Fitting a minibinder to a helix of riboflavin kinase

How do you grip a protein surface where small nonpolar patches lie among charged and polar side chains? A binder must cover the greasy parts without burying a charge that has no partner. That is the problem at this largely helical site on riboflavin kinase from Actinomycetota.

The target sequence is: MTTEYFVVRGQVEKGDQRGRELGFPTANIALRDQDGQVGDGVWAGWAERADGTRIAAAVSVGRRPTYYGADGYRLVEAHLLDFSGDLYGEVLTVWLGHHLREQEAYPSSEALIVALNKDIADARKWAAENPADGLPDAGAAEAGVVRRVPRD

Our starting minibinder, 69 residues long, is: DAAILAFILYHFQNADYKDERLKRFAKRFRAPIYEYFEELENSDEFSEDIKEFLRDMRDKLNELVKKLR

Backbone model:
């Protein structure tokens, strides 16, 4: 049972072309913490746009290697449910509320597509049970720094 | 075909039983869609949780076809 949200705010970087081509565009936020409190994997959550609009999200948290080796940075990749548009450069606030699964490697595009659609279905169900108007205040967030925020 | 699979999974998980175009699509292609889900469900590349999700999508196909009448 999750007793807290993890919250991060940051400027959206360009998402991966592969995800966009498969129908799963993401808004990406680089995390400054190498040993952040939030676990890797796929999460259900909410994203808030600069204008205050809140959209349910399936969010992947993982590590992206740098050009100079295996040392990388952690990345939040948020897929906003039922949203089409370009968020590049926008400041986005993301609440991670429920861990859905670990990151997995998939042997085919079909396997990846099935898994991503299941993630979307799971995130949608969670969001219906955990409406956006119940989200705790994100607080004063430094860009890319994950904050742990208690529920109600 | 990956694009067709993505279309099917997105629309079936969000099934609106009032969507007459979706119901006609499901009825027209019921047999090939059913066979495709059966093939995927029998694949070794999916975990049991994913196979359960696929079975749920197949059940939604059946409901879409049933409610077309």
């Amino acid at each position: 049972m999750t007793t807290e949200y993890f919250v991060v705010r940051g400027q959206v970087e360009k998402g991966d072309q592969r995800g966009r081509e498969l129908g799963f565009p993401t808004a990406n936020i680089a995390l400054r913490d190498q040993d952040g409190q939030v676990g890797d994997g796929v999460w259900a959550g909410w994203a808030e746009r600069a204008d205050g609009t809140r959209i349910a999200a399936a969010v992947s948290v993982g590590r992206r290697p740098t050009y100079y080796g295996a040392d990388g940075y952690r990345l939040v990749e948020a897929h906003l449910l039922d949203f089409s548009g370009d968020l590049y450069g926008e400041v986005l606030t993301v609440w991670l509320g429920h861990h859905l699964r670990e990151q997995e490697a998939y042997p085919s595009s079909e396997a990846l597509i099935v898994a991503l659609n299941k993630d979307i279905a799971d995130a949608r169900k969670w969001a219906a049970e955990n409406p956006a108007d119940g989200l705790p205040d994100a607080g004063a967030a430094e860009a890319g720094v994950v904050r742990r925020v208690p529920r109600d | 075909d990956a694009a067709i699979l993505a279309f099917i999974l997105y629309h079936f998980q969000n099934a609106d039983y009032k969507d007459e175009r979706l119901k006609r699509f499901a009825k027209r292609f019921r047999a090939p869609i059913y066979e495709y889900f059966e093939e995927l469900e029998n694949s070794d590349e999916f975990s049991e949780d994913i196979k359960e999700f696929l079975r749920d999508m197949r059940d939604k196909l059946n409901e879409l076809v049933k409610k077309l009448r």

Every structure and outcome here comes from computation, with nothing measured in a lab. Each variant is built on the best design so far, the baseline, and compared with it. Edits always name binder residues.

We begin with F25D+E45H. F25, in the binder's second helix, has no steady target contact, while loop residue E45 rests on target P107 and hydrogen-bonds to S108. If this pair is introduced, the predicted verdict for binding is impairment. No reliable pose emerges. An aspartate in place of F25 might unsettle the binder's fold, but the two edits are not separated.

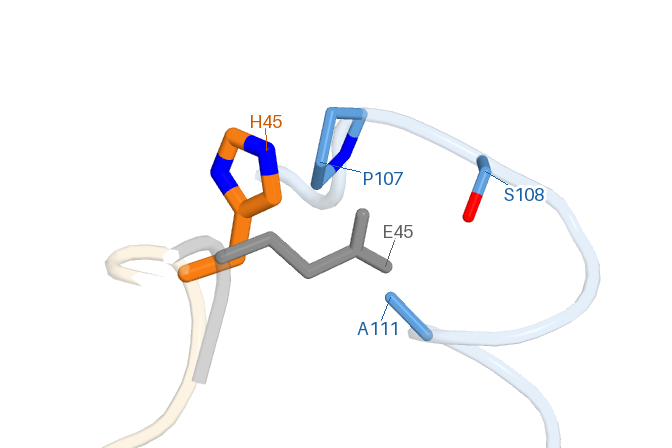
E45H near target P107, S108 and A111, with the old side chain gray, the new one orange and target residues blue. Here and below, any dashes link polar atoms that lie close in one sampled model; a bond that most other predictions lack is treated as absent in the text.

Take N14A+L40Q+E45H+I50T. N14, in the first helix, hydrogen-bonds to target R124, and I50, in the third, lies against target A115 and K118. L40 has no steady contact, and E45 we have met. In silico, affinity improves, and this becomes the baseline. A14 only grazes target D82, T50 keeps K118, and Q40 and H45 make no steady contact. Binder F53 trades target V114 for A121. These contacts do not explain the gain, and no single edit can claim it.

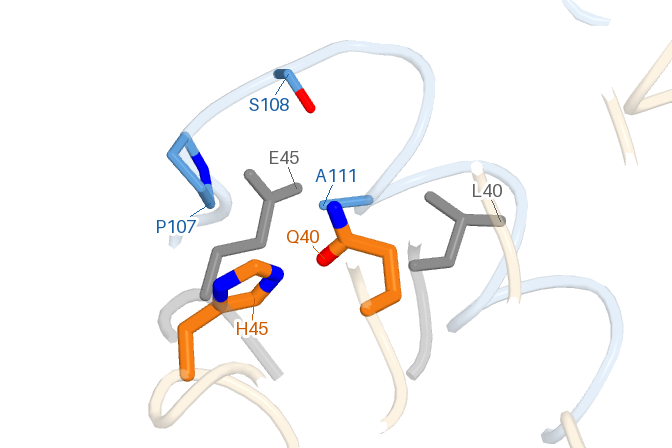
E45H and L40Q, with target P107, S108 and A111.

F12L changes a first-helix residue with no steady target contact. Under this edit, predicted affinity moves upward, and we keep it. The leucine makes no steady contact either, but binder L5 regains a contact with target I113 lost in the previous step. Perhaps the helix settles differently.

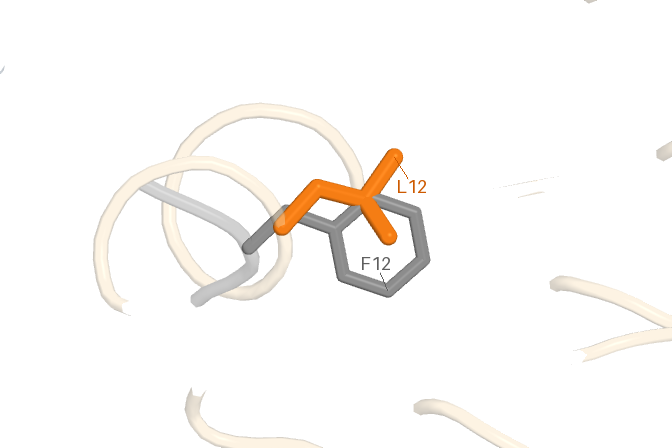
F12L, with no target residue near enough to draw.

Now consider A2F+L5K+F46E+L54V. In the first helix, A2 touches target E110, and L5 touches E110 and I113. Loop residue F46 covers target Y106, A111 and V114, and L54, in the third helix, also meets V114. The computed verdict is severe impairment, with no dependable pose. Putting charges in place of two nonpolar contacts is a plausible cause.

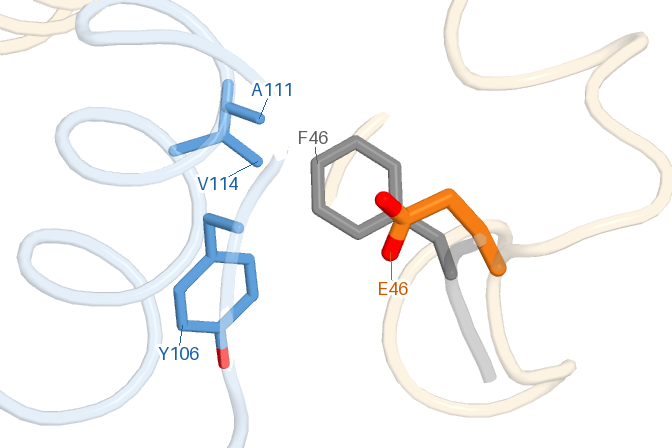
F46E overlaid on the baseline pose, with target Y106, A111 and V114.

Y36F removes a hydroxyl from the second helix, where Y36 hydrogen-bonds to the backbone of target E110 and A111 and leans on E110 and V114. In silico, affinity is on par with the baseline, which stays. The phenylalanine still meets E110 and V114, suggesting that the ring matters more than the hydrogen bonds.

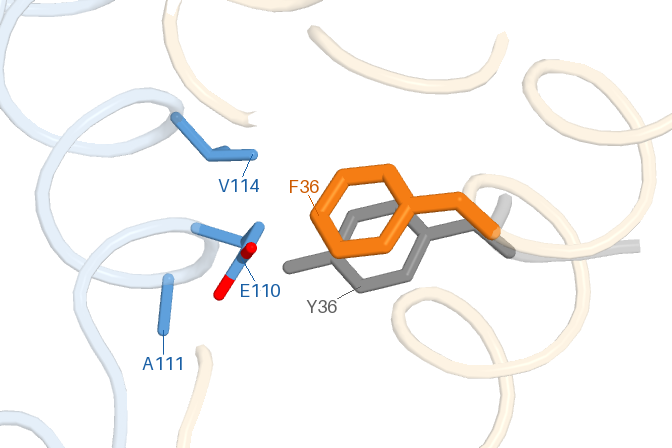
Y36F with target E110, A111 and V114.

Q13V changes a first-helix glutamine that lies across target N117, I120 and A121. Under this edit, predicted affinity moves sharply downward. The model cannot place the binder with confidence. Valine is short, branched and unable to hydrogen-bond through its side chain, so it probably suits this partly polar spot poorly.

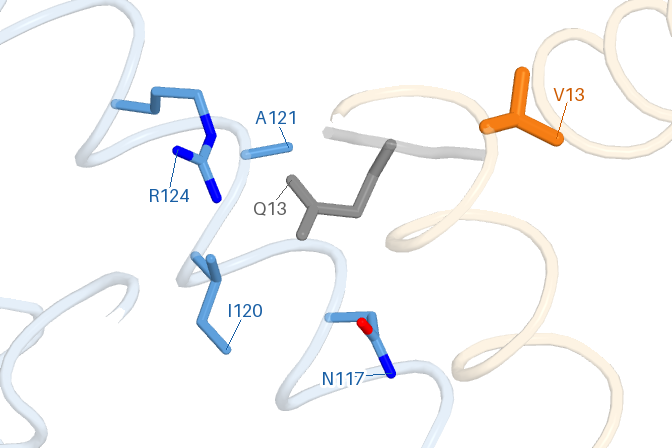
Q13V overlaid on the baseline pose, with target N117, I120, A121 and R124.

Q13R puts a long, charged side chain against those same three target residues. The predicted verdict is severe impairment. Arginine keeps the contacts and hydrogen-bonds to N117, but it brings positive charge close to target R124, and binder Y10 loses its hydrogen bonds to target D82 and N117. Repulsion and that disturbance likely outweigh the new bond.

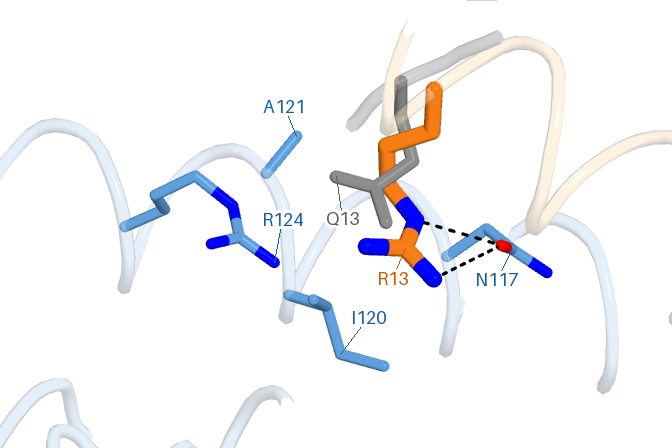
Q13R with target N117, I120, A121 and R124.

L54D replaces the leucine resting on target V114. In silico, affinity declines steeply, and no convincing complex forms. A carboxylate beside valine would give up water and find no partner, which may be the cost.

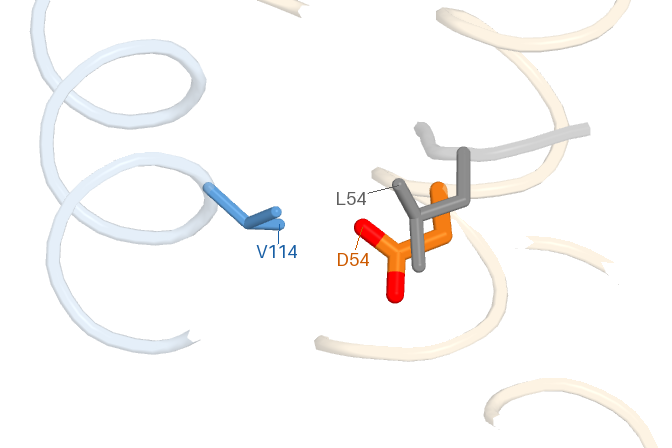
L54D overlaid on the baseline pose, with target V114.

Next door, F53Q replaces a ring spanning target N117, K118 and A121. Under this edit, modelled affinity moves far downward, leaving the pose uncertain. Although two of those neighbours are polar, they offer carbon surface too, which a broad ring presumably covers better than a flexible amide.

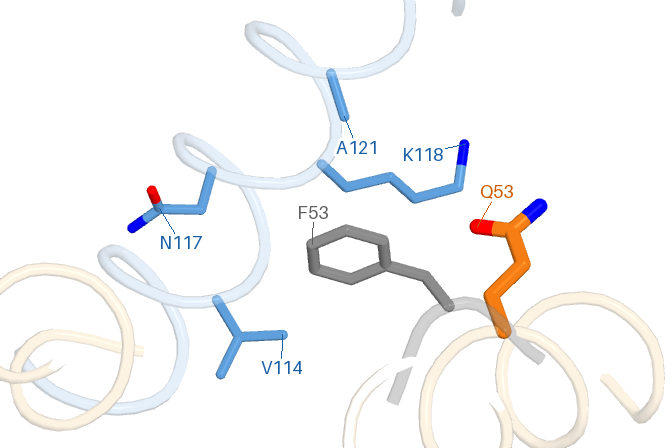
F53Q overlaid on the baseline pose, with target V114, N117, K118 and A121.

A2E changes the alanine touching target E110. The predicted verdict is no change, so the baseline stands. The glutamate hydrogen-bonds to target S109 but sits near the like charge of E110, and the two effects may cancel.

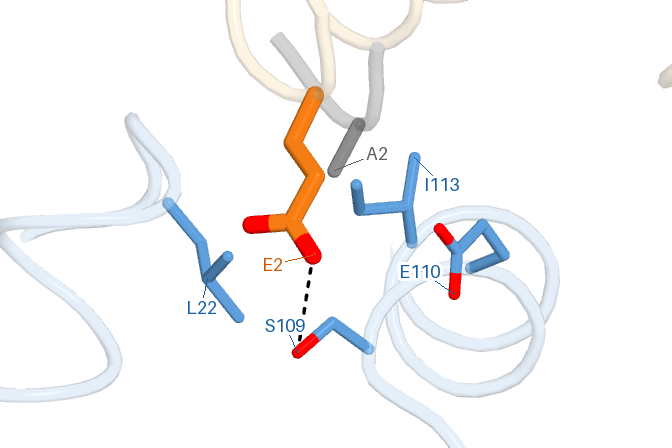
A2E with target L22, S109, E110 and I113.

Consider L9I+Q13A+H45R+L54R. L9, in the first helix, contacts target V114 and N117, and H45 now rests on target P107. Q13 and L54 sit as before. In silico, affinity falls far below the baseline, with no trustworthy pose. Positions 13 and 54 have each proved sensitive alone, so we learn little about the other two.

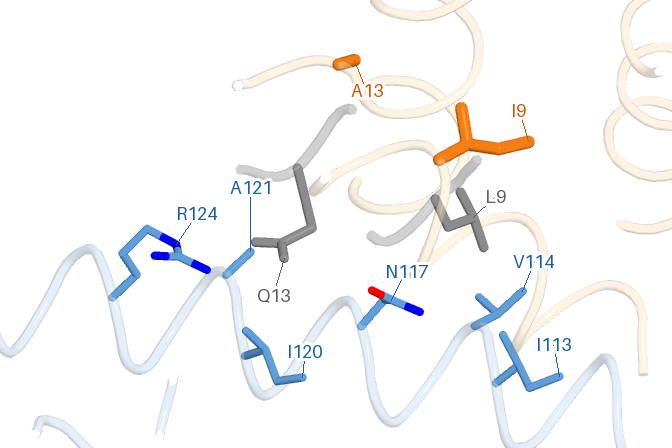
Q13A and L9I overlaid on the baseline pose, with target I113, V114, N117, I120, A121 and R124.

A2E+Q13S revisits the alanine by target E110 and the glutamine over target N117, I120 and A121. Under this pair, predicted affinity moves downward. E2 again bonds to target S109 near E110, also touching I113, while S13 scarcely reaches N117 and A121. Since A2E alone is neutral, the serine's short reach is the likelier cause.

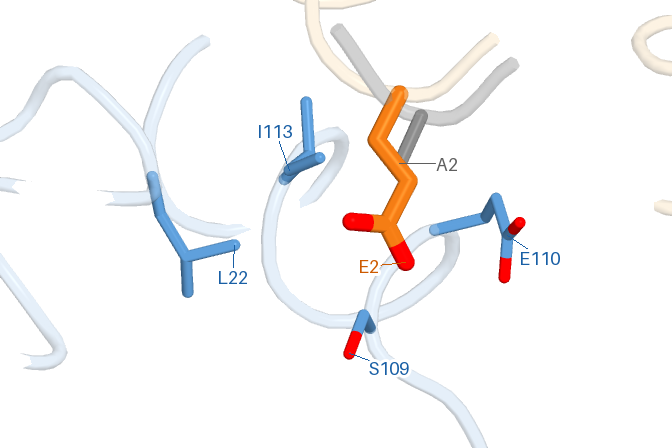
A2E with target L22, S109, E110 and I113.

F46S takes away the loop's ring over target Y106, A111 and V114. The computed verdict is severe impairment, and the binder finds no settled pose. Serine is probably too small and polar to cover this patch.

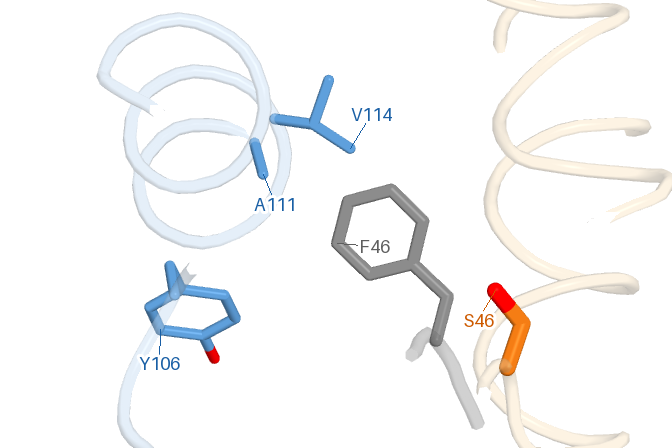
F46S overlaid on the baseline pose, with target Y106, A111 and V114.

L5Y puts a ring where leucine touches target E110 and I113. In silico, affinity improves, giving a new baseline. Tyrosine keeps only E110, but binder L9 picks up target I113, and binder Q40 now meets target E110 and V114. The benefit may come from this resettling of neighbours.

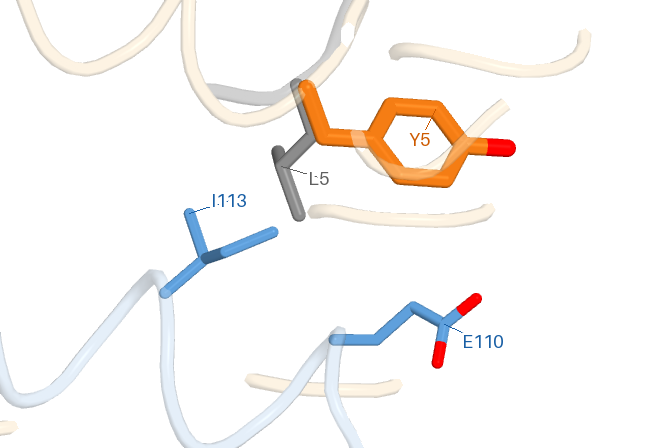
L5Y with target E110 and I113.

In A3R+Y36F, A3 has no steady contact, while Y36 now lies against target E110 and bonds to its backbone. Under this pair, predicted affinity moves upward, and both edits are carried forward. R3 just brushes target E21, F36 contacts E110 and V114, and binder Q13 gains a hydrogen bond to target R124. Y36F was neutral on an earlier baseline, which hints at a role for R3 without establishing one.

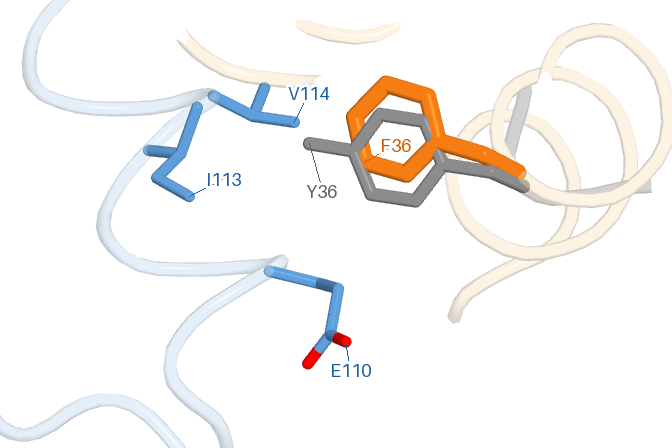
Y36F with target E110, I113 and V114.

Take Q13K+F36I+D49F+L54Y. Q13 touches target I120 and A121 and bonds to R124, F36 covers target E110 and V114, and L54 meets V114. D49, in the third helix, forms a salt bridge with target K118. The predicted verdict is severe impairment, without a credible pose. Lysine near R124 and the removal of the salt bridge are both suspects, as are the altered shapes around V114.

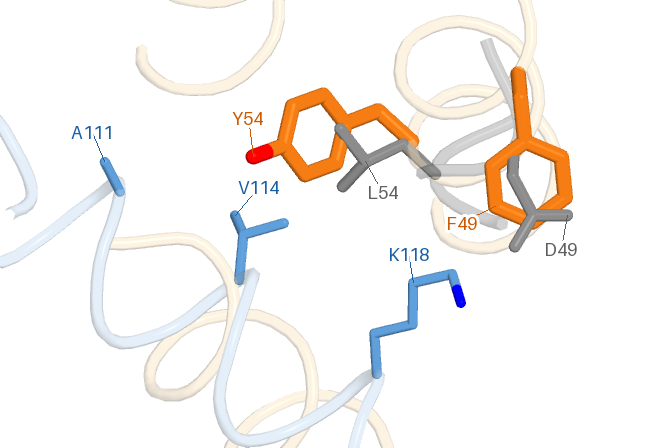
D49F and L54Y overlaid on the baseline pose, with target A111, V114 and K118.

K23Q removes a second-helix charge that has no steady target contact. In silico, affinity matches the baseline, and the edit is not kept. Glutamine makes no steady contact either, consistent with a position outside the interface.

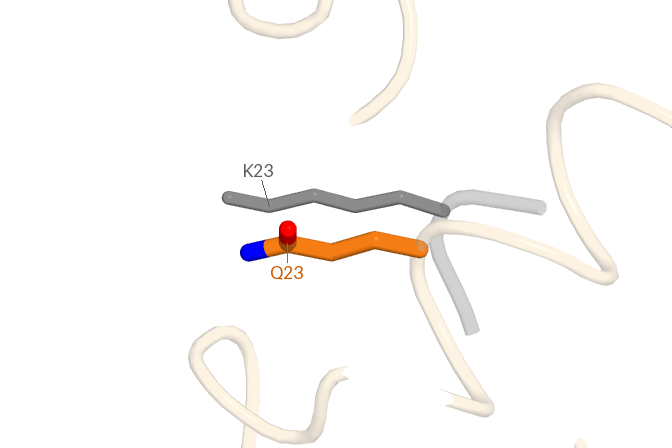
K23Q, with no target residue near enough to draw.

I4V+E39K changes one residue each in the first and second helices, neither in steady contact with the target. Under this pair, predicted affinity does not move, and the baseline stays. V4 remains out of contact, while K39 forms a salt bridge with target E110. If exposed, that bridge may barely repay the water it displaces.

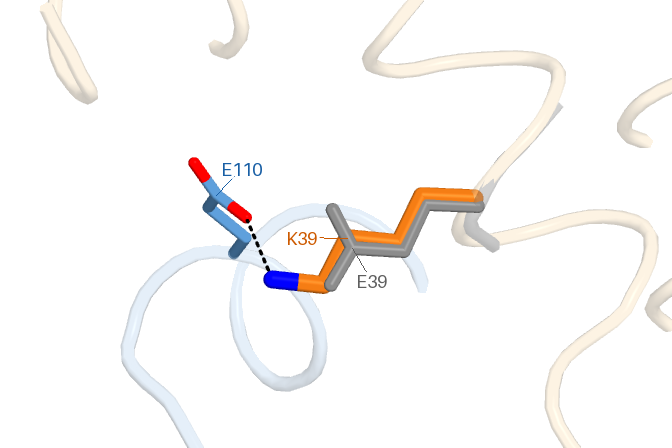
E39K with target E110.

Now take A6L+L9H+Y10A+D49L. A6 fits against target F24 and I113, and L9 against V114 and N117. Y10 touches target I120 and bonds to D82 through its side chain and N117 through its backbone, while D49 pairs with target K118. The computed verdict is severe impairment, and no reliable pose remains. Crowding at position 6 or lost polar partners could contribute, but we cannot apportion the blame.

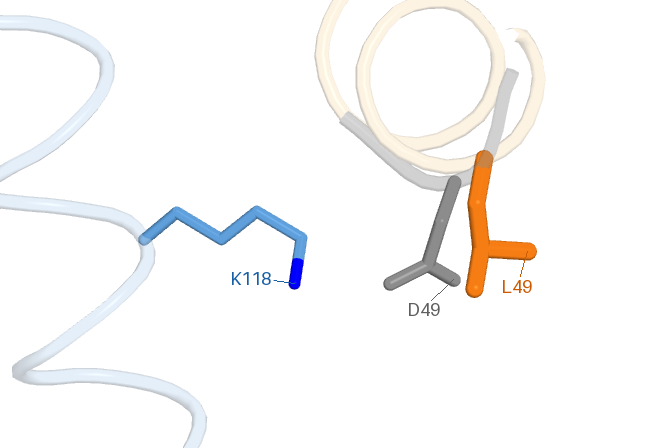
D49L overlaid on the baseline pose, with target K118.

The best design overall is therefore A3R+L5Y+F12L+N14A+Y36F+L40Q+E45H+I50T, with a confidently modelled interface and predicted binding far better than at the start.

Its sequence is: DARIYAFILYHLQAADYKDERLKRFAKRFRAPIYEFFEEQENSDHFSEDTKEFLRDMRDKLNELVKKLR

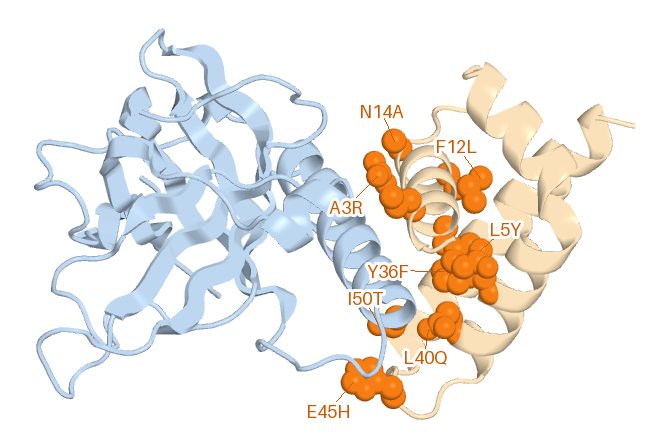
The final complex, with the target pale blue, the binder pale orange and side chains that differ from the start as orange spheres.

So what does this target want? The predictions favor nonpolar cover around target V114, supplied by binder L9, F36, F46 and L54, with the ring of F53 over target N117, K118 and A121. Single edits support large nonpolar side chains at binder positions 46, 53 and 54, and either tyrosine or phenylalanine at 36. They also favor tyrosine over leucine at 5, beside target E110, and leucine over phenylalanine at 12, apparently an indirect effect. At binder position 13, they favor glutamine, long and polar but uncharged, able to lie on target I120 and A121 and bond to R124.

The best model also has binder A6 against target F24 and I113, Y10 bonded to target D82, and D49 paired with target K118, though none is tested alone. The predictions argue against shortening or charging binder position 13 and against polar replacements at 46, 53 or 54, and they show no clear reward for extra polar contacts around target S109 and E110.